A binder at this site had to cover a surface built largely from loops, where acidic and other polar side chains lay among nonpolar ones, and to make up for the water it displaced. The target was a xylose isomerase-like TIM barrel domain-containing protein from Lactobacillaceae, and the binder was an 89-residue minibinder. All structures and binding effects described here were computed, and none was checked by experiment.

Target sequence: MSNLRLGIRAHDLPATSLDELLQQANQYPFTNFQFAPLKLVTLGLGDVNLTPGLATAIFTKMQQQGLSVSLLGCITNLADPDSQNRAKEIHRFENFMSVARYFGNAVVATETGSVSSTGYTTENFEEPAFERVVASVRQIAQSAEKLGTLFAIEPGDNHPIHDLDTTRRLLQAVDSPNLKLVFDPVNLITQANYQQQDQLIDSFLNEFSDKIVAVHLKDFAIINHHCEVCAFGQGQFHRERFIKLITQRFPHLFCTFEGIQPQQIPAAIAELQQWVSLDKF

Starting binder, the first baseline: MRRRSRSFRFYDRDSPDSFRLIQEDDEYLFRVADIGDPAPARWFRISEKNFELLNKLAFEAYMRGLNPYDYFRKEGILERILLEAEESR

The two are predicted to dock like this:
Amino acid sequence: MSNLRLGIRAHDLPATSLDELLQQANQYPFTNFQFAPLKLVTLGLGDVNLTPGLATAIFTKMQQQGLSVSLLGCITNLADPDSQNRAKEIHRFENFMSVARYFGNAVVATETGSVSSTGYTTENFEEPAFERVVASVRQIAQSAEKLGTLFAIEPGDNHPIHDLDTTRRLLQAVDSPNLKLVFDPVNLITQANYQQQDQLIDSFLNEFSDKIVAVHLKDFAIINHHCEVCAFGQGQFHRERFIKLITQRFPHLFCTFEGIQPQQIPAAIAELQQWVSLDKF
Amino acid sequence: MRRRSRSFRFYDRDSPDSFRLIQEDDEYLFRVADIGDPAPARWFRISEKNFELLNKLAFEAYMRGLNPYDYFRKEGILERILLEAEESR
């Protein structure tokens, strides 16, 4: 039985200190976090300057409790319409890359954002949005190459990079060994394609196998003719097929619960244990 | 500017609810679905102004790492929008 490297987003656990976070995570067979300091307001990190000393202190405590960092999350609007704001967002992302080595060389990750300052827009799906994201990602890739770090883009609905085609075009336009992907299959599943989810997943894995550094685990349900997101185990995602496929093809790939509430975790883990081992050591 | 459909989905970290903002031509809808009970969904016809306000608040929350649903509830914004709305199917 293959082993799954199971993790969780740190901000999905109810904690008000790093020590409490680690205690909460260790109630379960988690081995790693997707760690997004800007989202960890309850830990006092939401506006912190992430220095090498602070990063080392956090990671040392994690390792003492048998936990690591799979992804260093840094939500960045790579498509921001204001060029000064966009540069500031990219600079913050580059700062996270500069300290990634103190988190065990965690990959720094983001989705791609929106071309509107007032929210999501269908203009995100048009060529100007794509070209703006390419320019931002090209700049980040140059920095990652100099820093010796990896970064990842997560395709997601509502964003300029949102499907297999836009993902392929991004990787072709920014040909860098330091550019990786986070694969969340539910982000690509829609009302129109959910009956072909296996083909979609196979196509993504076959085309981008050398770029995928982590997967996200959530679910979907078709509710009144719309594809809605839900927690892993609560919907129509072909979970057994996916879990067996990724553990066979990508041994030791980081697999992270996304958007799961604490009361849902035991059932999701029990289901996973029917298919894979969740050994911490 | 050509009118067309827009559909943006959001997942509420701290609630079992999911929600979606939908525009079809001149119709603007806000949808709440209880993820723990996927059968019932509630649709509310809202104004264009309220659609754009919710879209803006959801994106701001996303960028700041906050739950969009809590952001909607600030200062009674969501309650006011739902009181103005007509429930739709």

Changing Y to L at binder position 11 was predicted to diminish binding. This loop tyrosine had rested against target V229, C230 and G259 and hydrogen-bonded to the backbone of A231 and G259. Leucine, shorter and without a hydroxyl, kept only V229, and was not adopted.

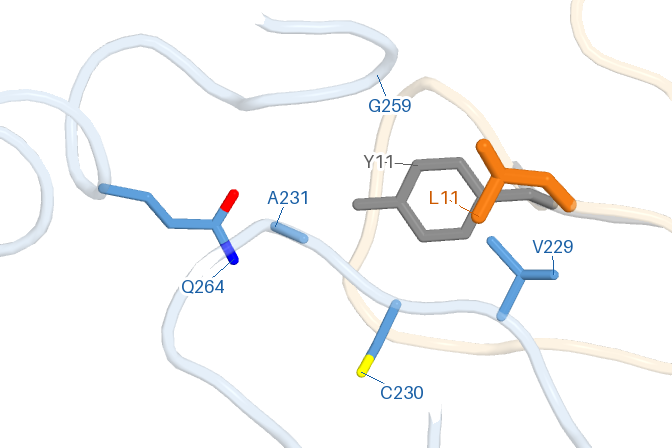
Y to L at position 11 near target V229, C230, A231 and G259, with the old side chain gray, the new one orange and target residues blue. These views use one predicted model apiece and draw its polar contacts as dashes; only those that persist from model to model count as bonds in the text.

A mutant combining F to N at position 8 with W to H at position 43 ranked far worse. In the binder's first strand, F8 had lain against target Y120, T121 and N158, while W43 in the fourth strand met target H226. No reliable pose emerged. Losing nonpolar surface may have mattered, but neither substitution could be blamed individually.

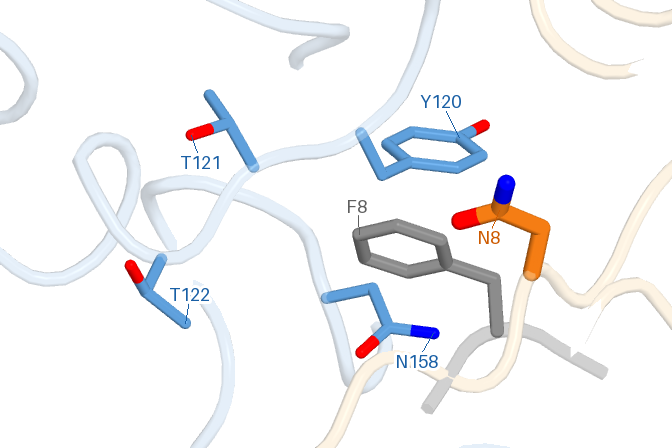
F to N at position 8, with target Y120, T121, T122 and N158.

W to Y at position 43 was predicted to boost binding. The smaller ring only grazed target N224 and H226. Meanwhile binder S18 and R20 gained packing against target E228, and binder R31 shifted its packing from I223 and E228 to H226. The benefit may have come from letting these neighbors settle differently. This mutant became the baseline.

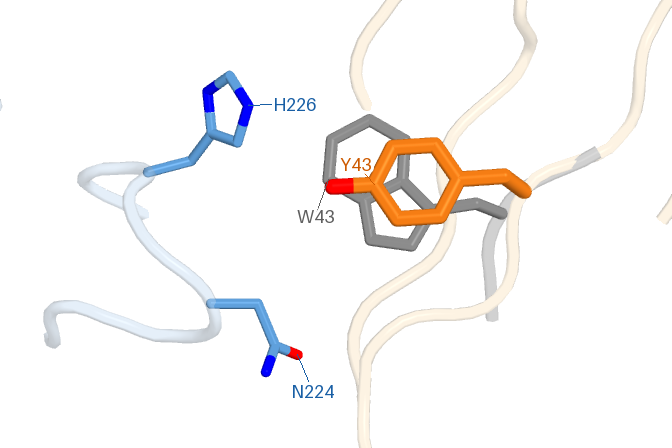
W to Y at position 43, with target N224 and H226.

Together, S to K at position 15 and N to M at position 55 scored far below the new baseline. The loop serine had scarcely reached target Q261, whereas N55, in the binder's first helix, had hydrogen-bonded to the backbone of target T118 and Y120. Methionine could not supply those bonds, a possible reason why the model found no dependable pose, though the substitutions were not separated.

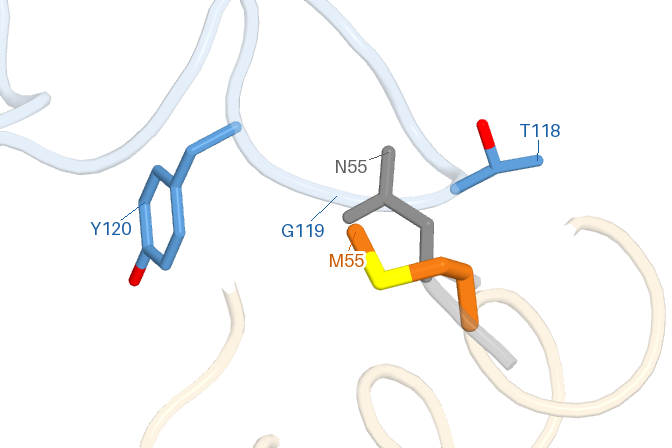
N to M at position 55, with target T118, G119 and Y120.

The substitution of R to Y at position 3 was predicted to be harmful. Neither residue held a stable contact with the target from this loop. Elsewhere, binder R9 lost its salt bridge to target D157 and binder Y11 lost packing on C230 and G259, so any effect was presumably indirect.

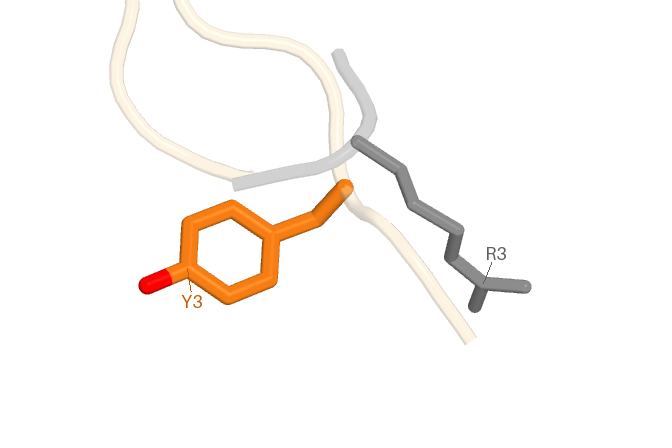
R to Y at position 3, with no target residue near enough to draw.

With K to N at position 56 and Y to N at position 62, the binder was predicted to bind much worse. Along the helix, K56 had leaned on target T118, and Y62 had fitted against I75, E111 and H159 while hydrogen-bonding to E111. The mutant could not be placed with confidence. Asparagine was probably too short at one or both positions.

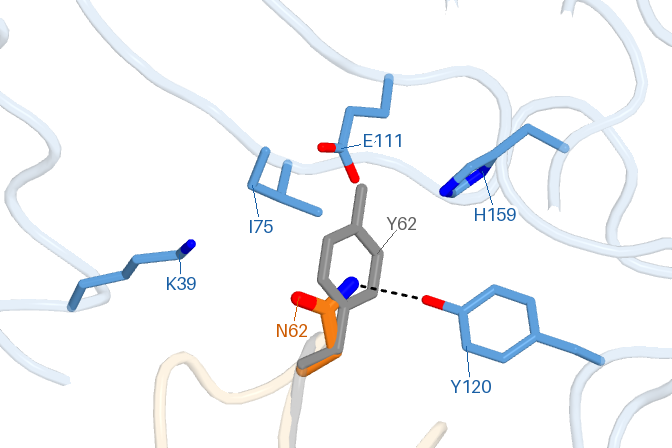
Y to N at position 62, with target K39, I75, E111, Y120 and H159.

R to K at position 2 was predicted to be harmless, though no improvement. The loop kept its positive charge, and neither side chain engaged the target consistently. The baseline was retained.

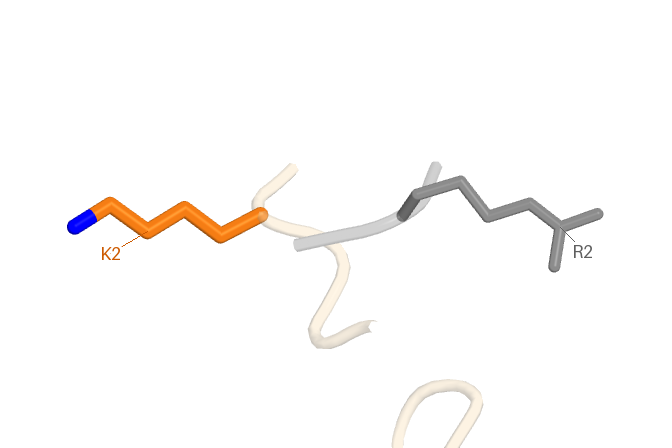
R to K at position 2, with the old binder laid onto the new pose and no target residue in drawing range.

On its own, N to L at position 55 was predicted to diminish binding sharply. Asparagine had packed against target G119 and Y120 and bonded to that loop's backbone; with leucine, no convincing pose remained. Since leucine is similar in size but nonpolar, the amide's hydrogen bonds were the likely requirement, which also fitted the earlier methionine mutant.

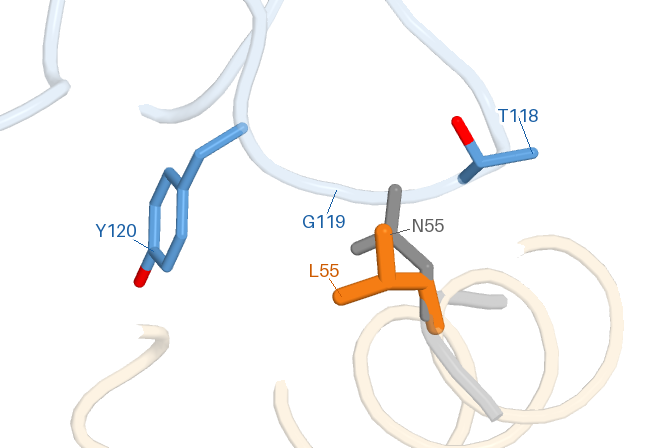
N to L at position 55, with target T118, G119 and Y120.

Pairing R to I at position 20 with Y to K at position 62 ranked far below the baseline. From the second strand, R20 had formed a salt bridge with target E228 and hydrogen bonds with H226 and the C227 backbone. Isoleucine merely touched E228. K62 kept I75 and gained a salt bridge to target E111 and a hydrogen bond to Y120, but lost H159. The new charge pair evidently did not offset the combined losses.

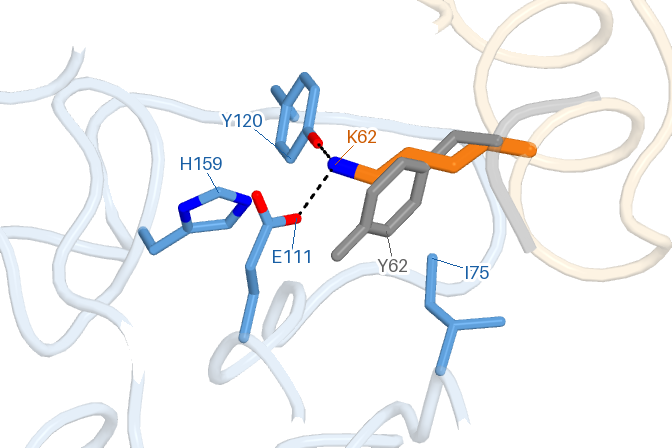
Y to K at position 62, with target I75, E111, Y120 and H159.

Predicted binding hardly moved with R to S at position 13. Serine gave up this loop's salt bridge to target D12, but also removed a positive charge near the target's own R9, and the backbone hydrogen bond to target Q261 survived. Loss and relief may have canceled out. The baseline kept arginine.

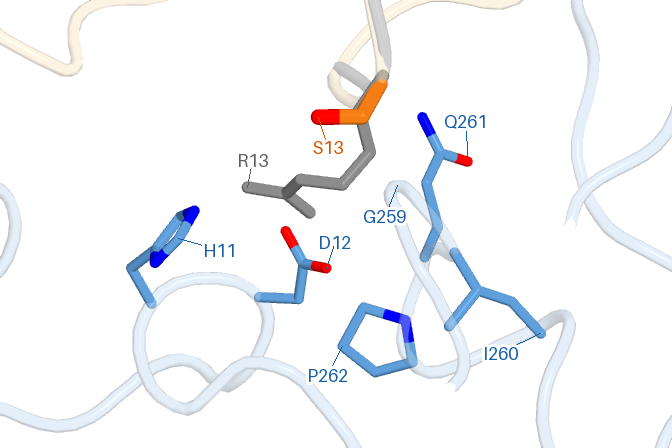
R to S at position 13, with target H11, D12, G259, I260, Q261 and P262.

A to G at position 39 scored level with the baseline and was not kept. The loop alanine had only brushed target N224, and glycine brushed I223 and N224, so the methyl group seemed to contribute little.

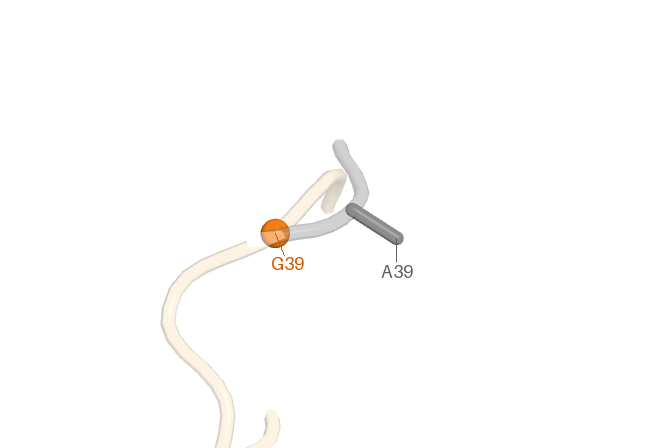
A to G at position 39, with no target residue close enough to show.

The mutant with Y to N at position 11 ranked about the same as the baseline, which stayed in place. Like leucine before it, asparagine kept only the contact with target V229. The contacts did not explain their different outcomes, and the two were tested on different baselines, but the ring appeared dispensable here.

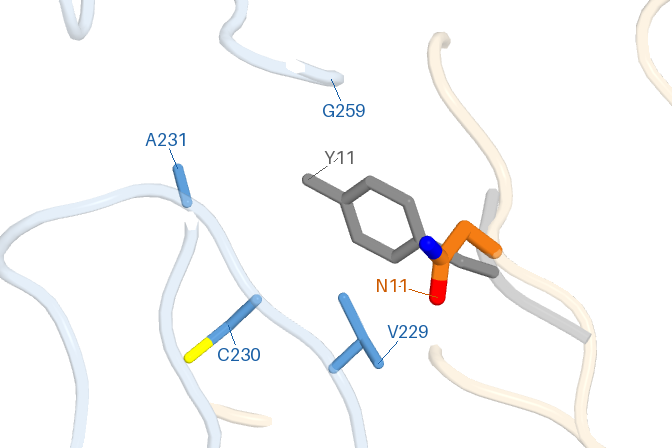
Y to N at position 11, with target V229, C230, A231 and G259.

F to E at position 10 was predicted to be very harmful. This first-strand phenylalanine had packed against target Y120, and glutamate left the binder without a credible pose. Trading an aromatic contact for a charge that is costly to bury was a plausible cause.

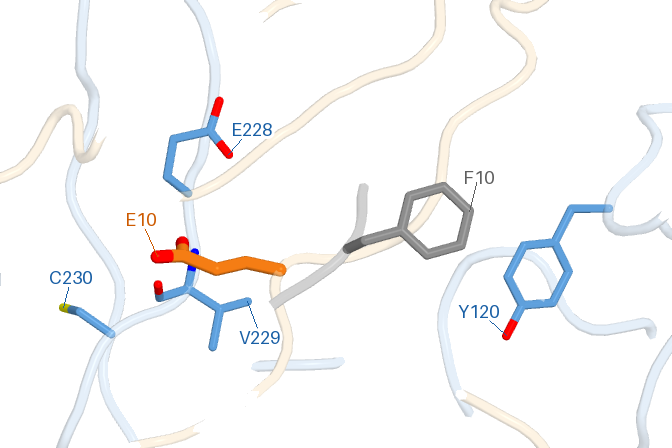
F to E at position 10, with the mutant laid onto the earlier pose beside target Y120, E228, V229 and C230.

Combining R to K at position 20 with R to H at position 31 scored far below the baseline. Both arginines, on the second and third strands, had formed salt bridges with target E228, and neither bridge survived. K20 still bonded to the target's C227 backbone but lost H226, while H31 made a hydrogen bond to E228. Weaker charge pairing around that glutamate may have accounted for the drop.

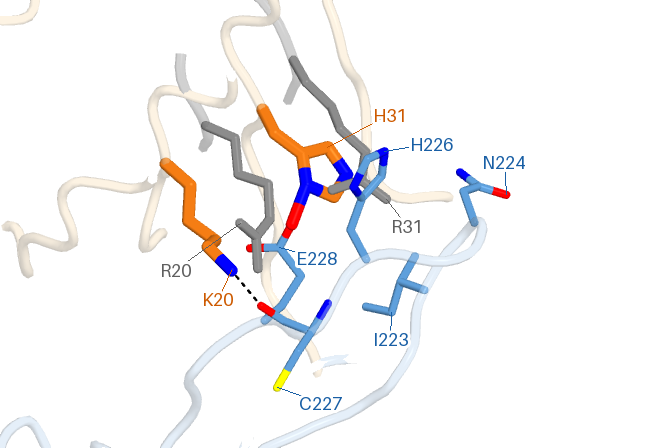
R to K at position 20 and R to H at position 31, with target I223, N224, H226, C227 and E228.

R to Q at position 31 was predicted to be neutral and was not adopted. Glutamine replaced the salt bridge to target E228 with a hydrogen bond and let go of I223 and H226. This suggested that position 31 needed no charge while binder R20 remained, and pointed to position 20 in the preceding mutant without proving it.

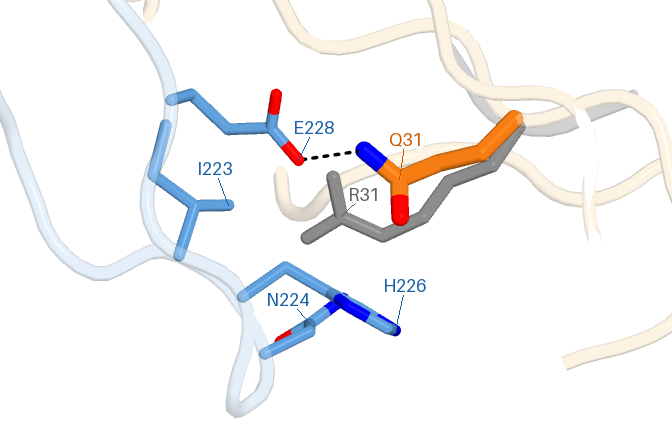
R to Q at position 31, with target I223, N224, H226 and E228.

A mutant carrying R to Y at position 6 and F to W at position 8 was predicted to bind far worse. R6 had touched target T122. In a shifted pose, Y6 took over the former place of F8 against target Y120, T121 and N158, and W8 reached only Y120. Binder F10 lost Y120 and binder Y11 lost V229, suggesting that the added bulk had displaced the first strand.

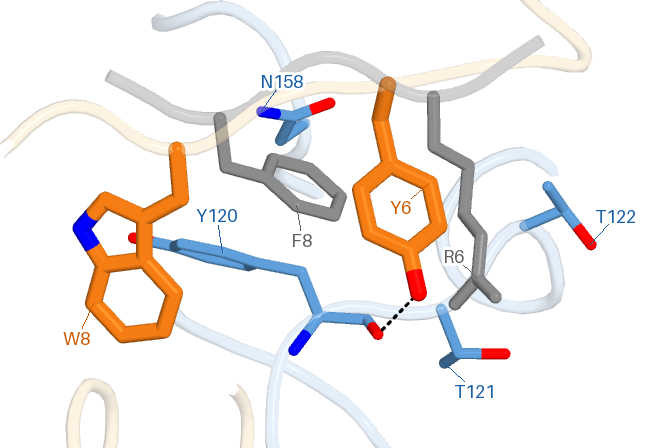
R to Y at position 6 and F to W at position 8, with the old binder laid onto the new pose near target Y120, T121, T122 and N158.

I to H at position 35 together with R to S at position 64 was predicted to be helpful. The loop isoleucine had packed against target I223 and C230, whereas histidine made no lasting contact. On the helix, R64 had skimmed target L38 and K39, and serine skimmed only L38. Elsewhere, binder S7 gained a hydrogen bond to target H226, and binder Y11 left C230 and G259 to bond with K218, although binder R9 also came near that lysine's like charge. These rearrangements, or less repulsion from K39, might have explained the gain, but neither substitution was tested alone. Both were kept.

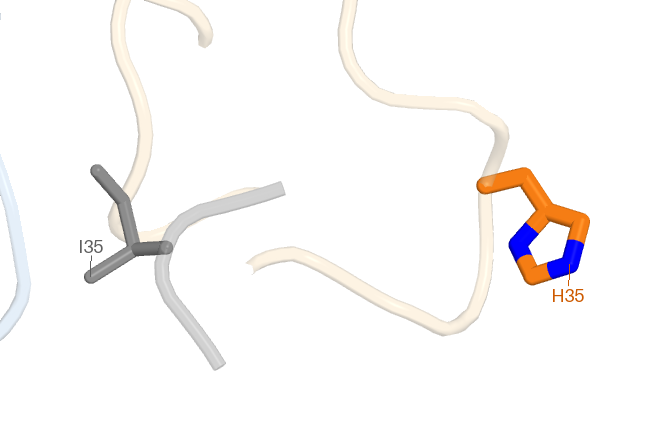
I to H at position 35, with the old binder laid onto the new pose and no target residue near enough to draw.

The best design thus carried Y43, H35 and S64. It ranked far better than the start, with a confidently modeled interface.

Final binder: MRRRSRSFRFYDRDSPDSFRLIQEDDEYLFRVADHGDPAPARYFRISEKNFELLNKLAFEAYMSGLNPYDYFRKEGILERILLEAEESR

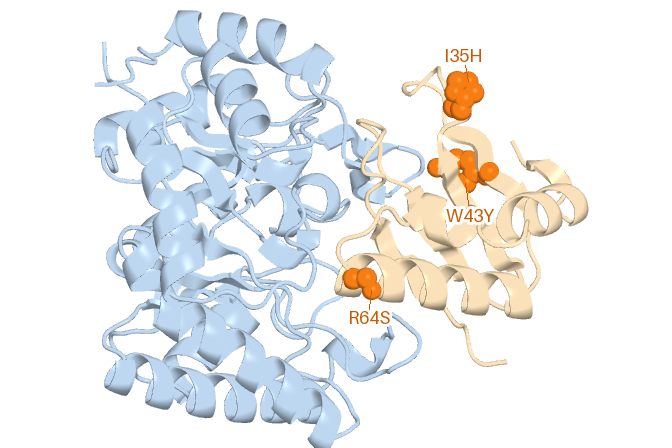
The final complex, with the target pale blue, the binder pale orange and the side chains that differ from the start as orange spheres.

The predictions favored a binder that met the target's Y120 loop with both aromatic packing and backbone hydrogen bonds. The clearest evidence was for phenylalanine at binder position 10 and asparagine at 55, where a negative charge and a nonpolar side chain, respectively, were to be avoided. Around target H226, C227 and E228, they favored arginine at binder position 20, a polar partner at 31, and tyrosine over tryptophan at 43. Binder F8 against Y120 and Y62 against I75, E111 and H159 also looked worth keeping, although they, like R20, were changed only in double mutants. Binder R9, paired with target D157, was never varied. Positions 2, 13 and 39 accepted the smaller residues tried, and position 11 tolerated asparagine, while leucine there, tyrosine at 3 and extra bulk at 6 and 8 together were disfavored.